# Editing a nanobody against a nucleotidyltransferase domain

A tryptophan on a helix is the landmark of this binding site, with a phenylalanine one turn away and acidic side chains nearby. The target is a nucleotidyltransferase domain-containing protein from Candidatus Gottesmanbacteria bacterium, and the binder is a 119-residue nanobody. Nothing here is measured in a lab: the structures are predicted, and each effect is called from a model's assessment of the interface.

Target sequence: MLQKIDIDKKVKNKVLNFAKLLEKSGIKADKIILYGSHVKGKAADYSDIDLCVVSSLFARNSDYYFKKIWHLAAEIDTSLEPIPFTQQELVDKYSTLSYEIRKYGVRII

Starting nanobody: QVQLVESGGGLVQAGGSLRLSCAASGSIDIIIRMGWYRQAPGKQRELVAAIKINGTTKYADSVKGRFTISRDNAKNTVYLQMNSLKPGDTAVYYCNLWNKFGGRYDHYWGQGTQVTVSS

Computed backbone of the complex, before any changes:
């Protein structure tokens, strides 16, 4: 059954601004995928914004990039919760989180 | 494997204070978020407080101003200072850890610690 999920324009704008800040900081995201409550129609305005940020950069120095993207996200909005993925991690069929993102995620970038 | 060891619960009179602690050990690369949930009999488990990797915190409205979450990163330990306790705070309190190890993201839960606030 297809379910239409209307993504809040404010949430979408925050993600777009985050993507711009990432790029200015040397982190070009190949994809940014919204998942969690906002794509399942359960989000309140104050809910955290769960993001999967896909880039080949995250294959190396993962601790550094993890911390860096969370700091950059907080410059946009402290509700942004970005997790860094490589494409290989996104398609990992043994990961419950990857499965959720692939099944229910809404690509913004 | 990750283990969470909770401590600090107990029986306390209304108006009193307790401090909970939760120490995480095992296969941990990155602690994304640690926090406390609580569940009273017949009720759903609810968020009480959480602290995120970037240091930001989140509190349930019912505990704002009375509870303070803090973290000791060197010990992978989170603390919940609970002041001005009310009978309505009576619940089992569960530590939660959102962890990355290798390429995997998992949530872990403590066994729970009872907090009982008497009138």
């Amino acid at each position: 059954m297809l379910q239409k999920i209307d993504i809040d324009k404010k949430v979408k704008n925050k993600v777009l601004n985050f993507a711009k800040l990432l790029e200015k900081s040397g982190i070009k995201a190949d994809k940014i995928i919204l998942y969690g409550s906002h794509v399942k129609g359960k989000a309140a305005d104050y809910s955290d914004i769960d993001l999967c940020v896909v880039s080949s950069l995250f294959a190396r120095n993962s601790d550094y990039y993890f911390k860096k993207i969370w700091h950059l996200a907080a410059e946009i909005d402290t509700s942004l919760e970005p997790i860094p993925f490589t494409q290989q991690e996104l398609v990992d069929k043994y990961s419950t989180l990857s499965y959720e993102i692939r099944k229910y995620g809404v690509r913004i970038i | 494997q990750v283990q969470l060891v909770e401590s600090g619960g107990g029986l306390v009179q209304a108006g009193g204070s307790l401090r909970l602690s939760c120490a995480a050990s095992g296969s941990i690369d990155i602690i994304i978020r640690m926090g406390w949930y609580r569940q009273a009999p017949g009720k759903q488990r609810e968020l009480v407080a959480a602290i995120k990797i970037n240091g930001t915190t989140k509190y349930a409205d019912s505990v704002k101003g009375r509870f303070t979450i803090s973290r000791d990163n060197a010990k992978n330990t989170v603390y919940l200072q609970m002041n001005s306790l009310k009978p309505g705070d009576t619940a089992v309190y569960y530590c939660n850890l959102w962890n990355k190890f290798g390429g995997r993201y998992d949530h872990y839960w403590g066994q729970g610690t009872q907090v009982t606030v008497s009138s």

Numbering is sequential along each chain, not by an antibody scheme. At the start, binder I30, I32 and I53 gather around the helix bearing target F66 and W70. Binder R33 and K52 form salt bridges with target D48 and E81, and binder K58 also pairs with D48. From CDR3, binder W98 and Y105 reach target I83.

Each candidate is made from, and compared with, the parent, meaning the best design so far. Edits always refer to the binder.

## Candidate 1: F101Y+D106N

Within the binder, F101Y+D106N is predicted to leave affinity for the target about the same. Neither CDR3 position holds a lasting target contact before or after, which may be why adding a hydroxyl and removing a charge matter so little. The starting design remains the parent.

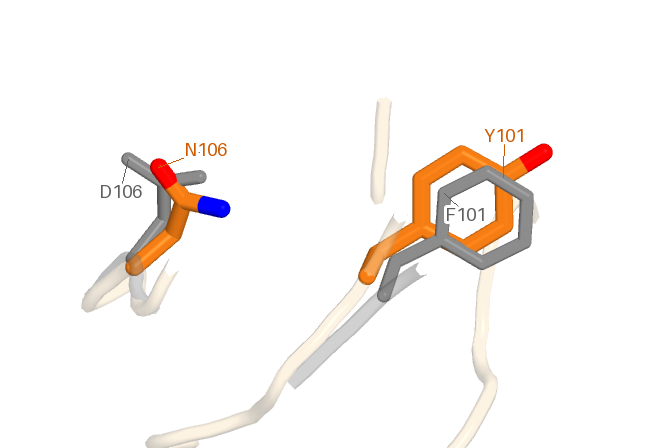
F101Y+D106N, with old side chains in gray and new ones in orange; target residues, blue in close-ups, are too distant to appear here. In every panel, a dashed line is a polar contact in that particular model; the text goes by what most predictions agree on, which may be fewer bonds.

## Candidate 2: G103R

The G103R mutant is classed as affinity-enhancing in the prediction. Glycine at this CDR3 position only grazes target E89. Arginine lies against that glutamate, forms a salt bridge with it and hydrogen-bonds to the backbone of target F58. Its length and positive charge plausibly give the loop a new anchor.

Elsewhere, binder I30 reaches target K67 and binder K100 hydrogen-bonds to target S62, although binder D29 now sits near the like-charged target D63. G103R is carried forward.

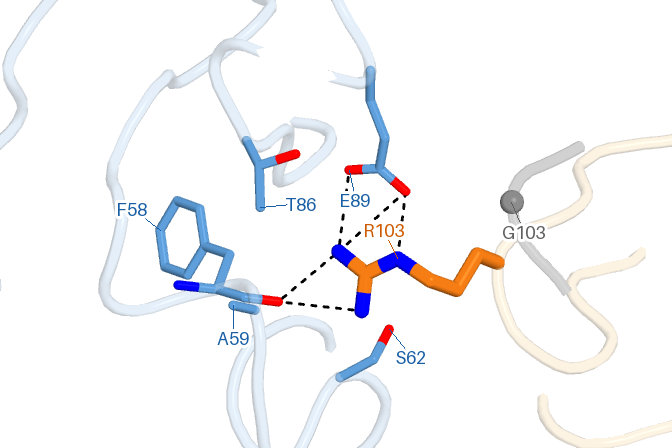
G103R beside target F58, S62 and E89.

## Candidate 3: K58R+Y105P

K58R+Y105P may render the binder less potent than the parent at binding the target, according to the model. In CDR2, R58 keeps the salt bridge to target D48 and adds packing and a backbone hydrogen bond at target Y46. In CDR3, P105 retains target I83 but loses F66, as binder I30 also loses F66. Trading an aromatic ring for a backbone-constraining proline is a plausible cost, but neither edit is isolated. Both are dropped.

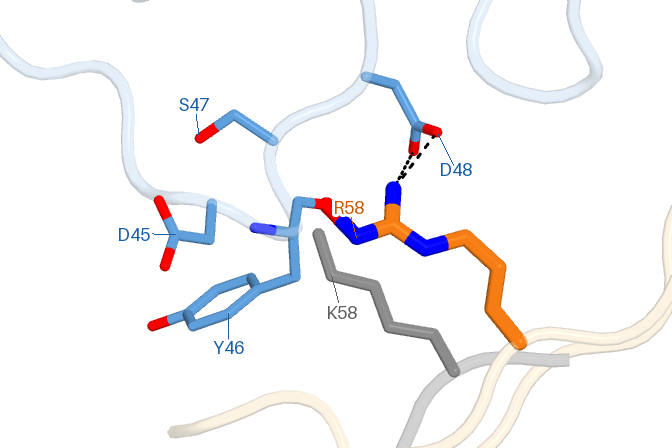
K58R beside target D45, Y46, S47 and D48.

## Candidate 4: K58G

Under K58G, predicted binding to the target is worse. Removing the side chain removes its salt bridge to target D48, with no other contact changing. This suggests that the charge pair contributes, though glycine may also loosen the backbone. The parent keeps K58.

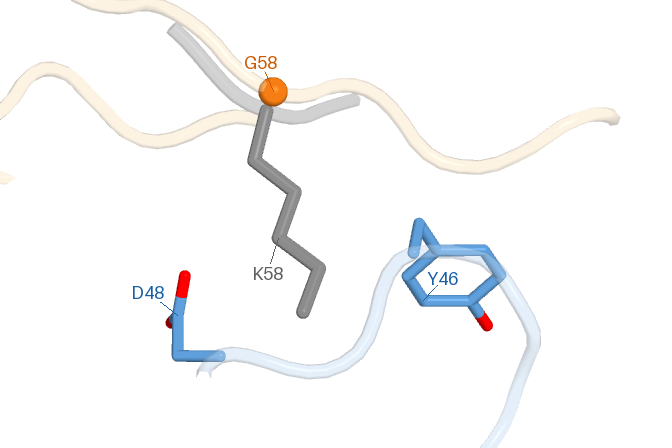
K58G beside target Y46 and D48.

## Candidate 5: R103F+Y105M

The R103F+Y105M change decreases the binder's predicted affinity. F103 still rests on target E89 but cannot supply arginine's salt bridge or its hydrogen bond to the target F58 backbone. M105 keeps target F66 and I83 and adds F85. Since packing survives, the lost polar contacts are a reasonable suspect, although the methionine could share the blame. The parent stands.

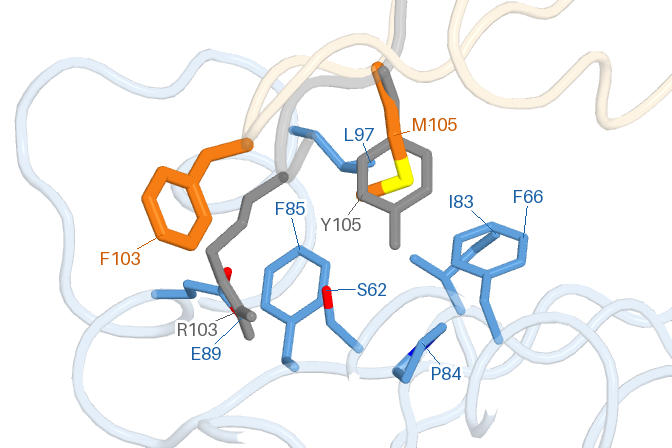
R103F+Y105M among target F66, I83, F85 and E89.

## Candidate 6: N54I+K58Y+W98R+R103K

The model places N54I+K58Y+W98R+R103K in the strongly affinity-reducing class. Binder I54 gains packing on target W70 and H71, and binder R98 forms salt bridges with target D50 and E81. Against that, Y58 gives up the bridge to target D48, and K103 keeps target E89 but loses the backbone bond to F58. New salt bridges evidently do not guarantee a better design, and the cost cannot be assigned to one edit. None is kept.

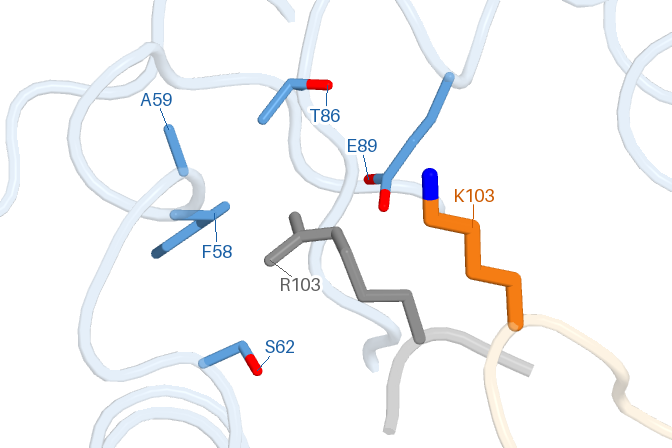
R103K beside target F58, S62 and E89.

## Candidate 7: I30V+I32V+N54Q+R103Y

Relative to the parent, I30V+I32V+N54Q+R103Y is expected to make a less potent binder. In CDR1, the shorter V30 holds target F66 but loses D63 and K67, while V32 keeps its partners. Q54 settles against target W70, H71 and A74. Y103 exchanges arginine's salt bridge and backbone bond for a hydrogen bond to target D92. Thinner packing and the lost charge could each contribute. The parent is unchanged.

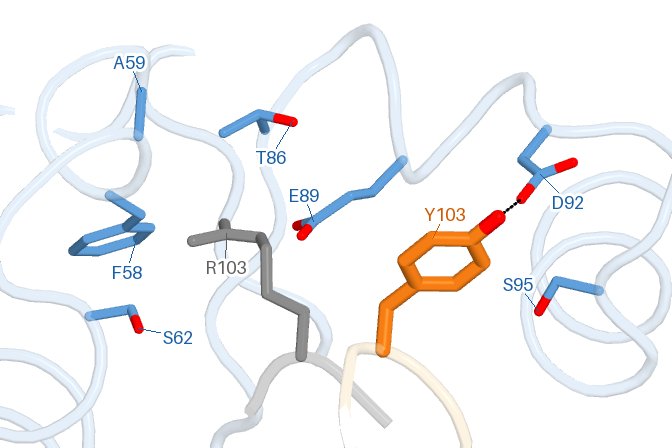
R103Y beside target F58, E89 and D92.

## Candidate 8: I32V+K52R

With I32V+K52R, modelled binding is worse. V32 still meets target F66 and W70, and R52 preserves the bridges to target D48 and E81 while adding packing on W70. The contacts do not explain the decline, and neither edit is retained.

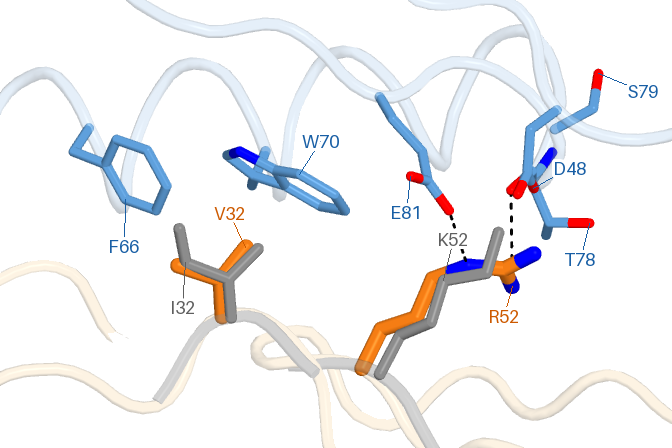
I32V+K52R among target D48, F66, W70 and E81.

## Candidate 9: N54Q+T56S

Within the binder, N54Q+T56S increases predicted affinity for the target. In CDR2, N54 only brushes target W70, A74 and T78, whereas glutamine, one methylene longer, packs against A74. S56 maintains threonine's contact with target T78. Extra reach may be the benefit, though the edits are not tested apart. Both join G103R in the parent.

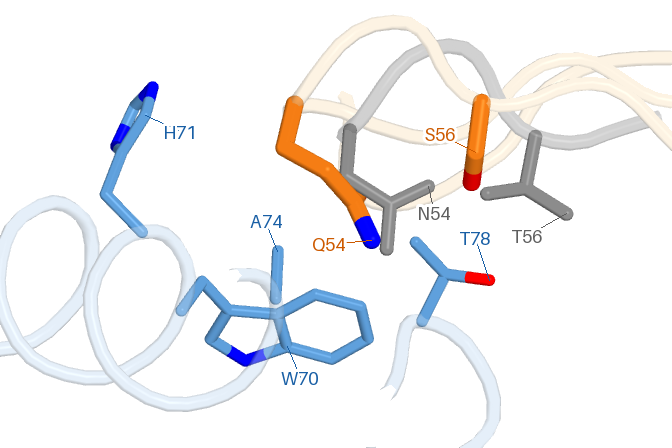
N54Q+T56S beside target W70, H71, A74 and T78.

## Candidate 10: K100H

The computed classification for K100H is affinity-reducing. In the parent, this CDR3 lysine lies against target F66, hydrogen-bonds to S62 and forms a salt bridge with D63. Histidine keeps only the F66 contact, probably because it is shorter and mostly uncharged. Binder I53 also loses its hold on target F66. K100 stays.

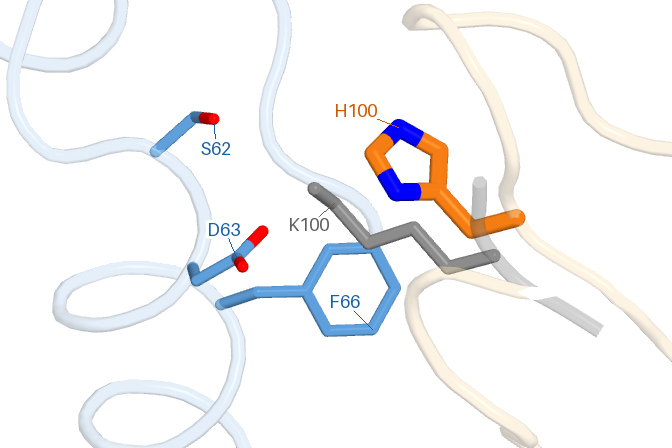
K100H beside target S62, D63 and F66.

## Candidate 11: I30L+R33K+G102A+Y105F

I30L+R33K+G102A+Y105F may make the binder more potent than the parent, the prediction suggests. L30 retains target D63, F66 and K67, K33 retains the bridges to target D48 and E81, and A102 scarcely reaches the target. F105 packs against target F66 and F85, where tyrosine met F66 and I83.

Elsewhere, binder K52 gains packing on target W70 and binder Q54 on target H71. These conservative edits may refine the fit together, and all four enter the parent.

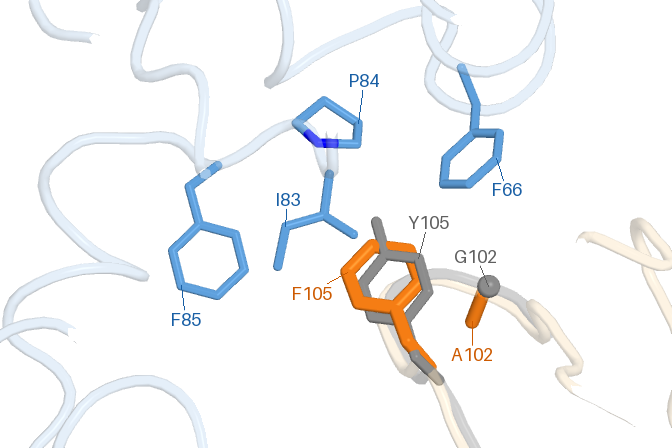
G102A+Y105F with target F66, I83, P84 and F85.

## Candidate 12: I53L+S56V+A102F+R103K

Under I53L+S56V+A102F+R103K, predicted binding is far worse. L53 and V56 keep their target partners, and F102 finds no stable contact. K103 pairs with target E89 but again lacks the hydrogen bond to the target F58 backbone. Arginine's branched head may serve both partners as lysine cannot, but R103K appears only alongside other edits, so its share is unknown. The parent stands.

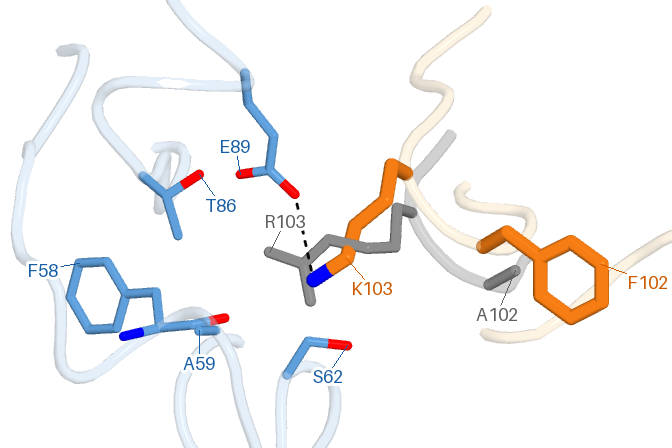
A102F+R103K with target F58, S62 and E89.

## Candidate 13: L30F+I53T+R103T+F105L

The L30F+I53T+R103T+F105L change sharply decreases computed affinity. T103 loses the salt bridge and backbone bond, hydrogen-bonding to target S95 instead. L105 leaves target F66 and F85 for L97, F30 loses target K67, and T53 puts a polar group by target F66 and W70. The whole binder also shifts on the target, making individual causes hard to separate. No edit is carried forward.

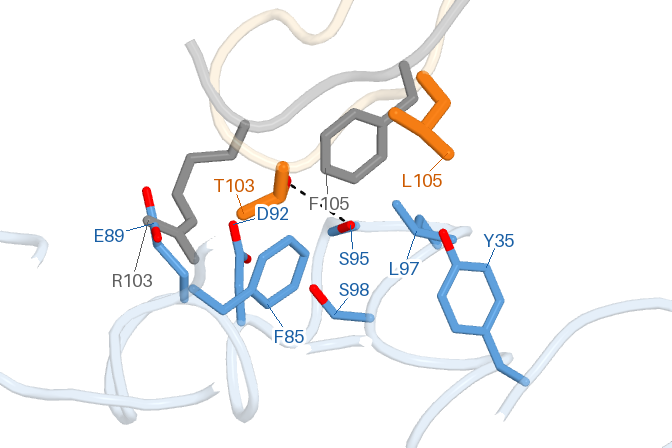
R103T+F105L near target F85, E89, S95 and L97, with the old binder laid onto the new pose.

## Candidate 14: W98F

The W98F mutant is predicted to be affinity-reducing. In the current parent, this CDR3 tryptophan spans target W70, E81 and I83, while phenylalanine makes no steady contact. The smaller ring apparently cannot fill the same space. W98 is retained.

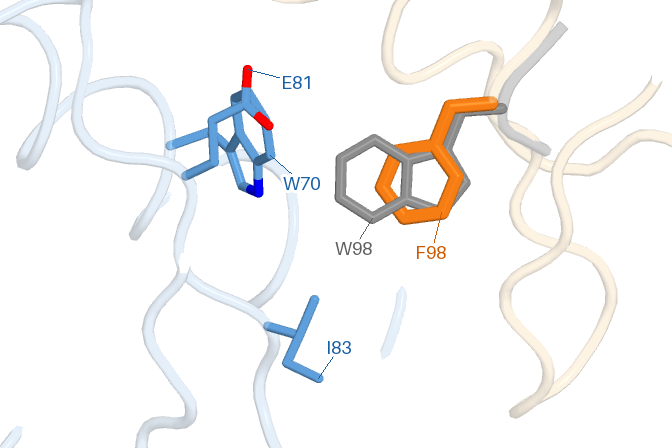
W98F beside target W70, E81 and I83.

## Candidate 15: I32Q

I32Q is expected to leave the binder much less potent than the parent. Glutamine still touches target F66 and W70, but binder W98 loses its packing on target W70, E81 and I83. A likely reading is that a polar amide is costly to bury between aromatic rings and disturbs its neighbours. The parent keeps I32.

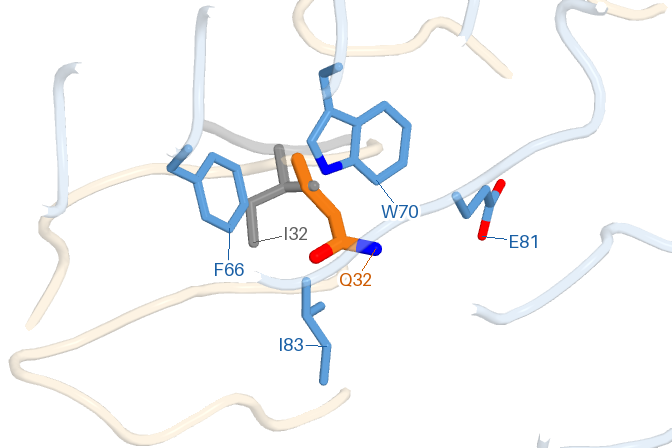
I32Q among target F66, W70, E81 and I83.

## Candidate 16: D29H+L30H

With D29H+L30H, computed binding is far worse. H29 replaces the like-charge approach to target D63 with a hydrogen bond. H30 also bonds to target D63 and keeps F66 but loses K67, while binder K100 lets go of target S62. Losing the hydrophobic leucine may outweigh any relief from repulsion, although the pair leaves this unresolved. Both edits are dropped.

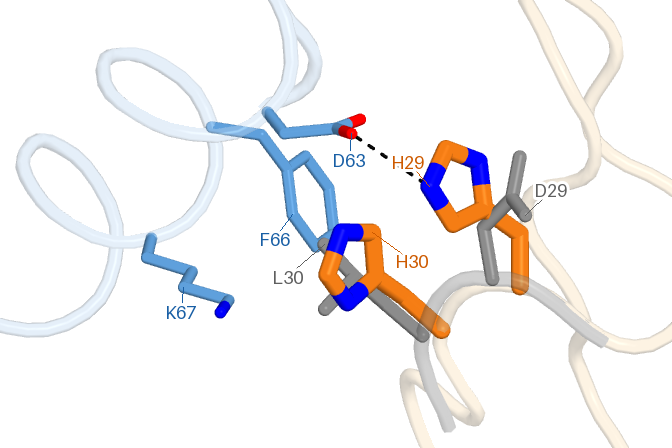
D29H+L30H beside target D63, F66 and K67.

## Candidate 17: K52E+S56Y

Within the binder, K52E+S56Y greatly decreases predicted affinity. E52 loses the salt bridges to target D48 and E81 and the hydrogen bond to the target T78 backbone. Y56 contacts target A74 in place of T78. Reversing a charge next to acidic partners is the likelier cause, though it is not isolated. The parent is unchanged.

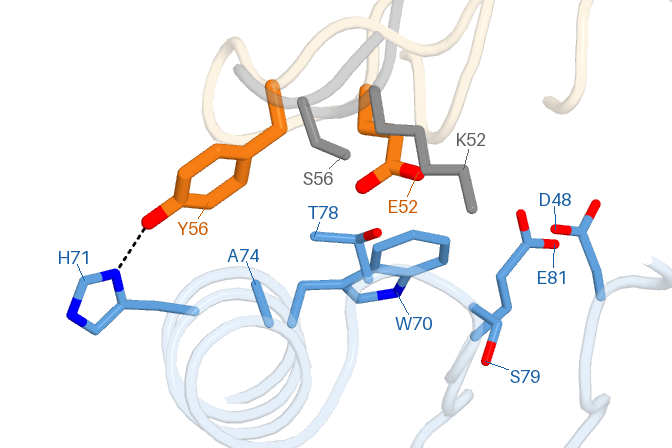
K52E+S56Y among target D48, W70, A74, T78 and E81.

## Candidate 18: I53N

The model classes I53N as strongly affinity-reducing. This CDR2 isoleucine covers target F66 and W70, whereas asparagine holds no lasting contact. Binder L30 also loses target D63 and K67. As the two side chains are of broadly similar size, hydrophobic character is probably what matters. I53 stays.

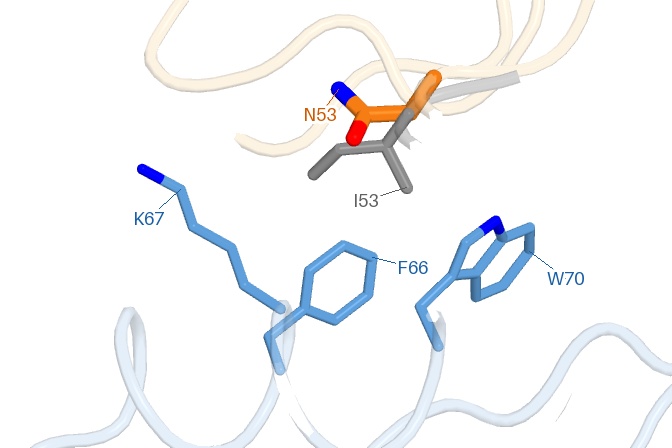
I53N beside target F66, K67 and W70.

## The final design

The best design is candidate 11, which carries I30L+R33K+N54Q+T56S+G102A+G103R+Y105F relative to the start. It is predicted to bind far better than the starting nanobody, with a confidently modelled interface.

Final sequence: QVQLVESGGGLVQAGGSLRLSCAASGSIDLIIKMGWYRQAPGKQRELVAAIKIQGSTKYADSVKGRFTISRDNAKNTVYLQMNSLKPGDTAVYYCNLWNKFARRFDHYWGQGTQVTVSS

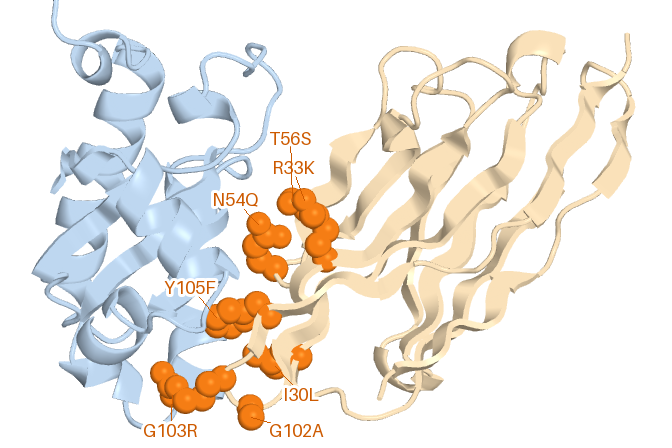
The whole final complex, with the target in pale blue, the binder in pale orange and side chains that differ from the start as orange spheres.

## What this target wants

The predictions favor hydrophobic cover over target F66 and W70. Binder I32, I53 and the large ring of W98 have the clearest support from single edits, with L30 and F105 completing the patch.

Around it, they favor long, positive side chains: binder K33 and K52 for target D48 and E81, K58 for target D48, K100 for target D63, and R103 for target E89 and the F58 backbone. At the edge, binder Q54 and S56 are favored as a pair, beside target A74 and T78.

The predictions argue against polar residues at binder positions 32 and 53, a smaller ring at 98, and removing the charge at 58 or 100. Less directly, because the evidence comes from combined edits, they also discourage an acid at 52 and replacing the arginine at 103.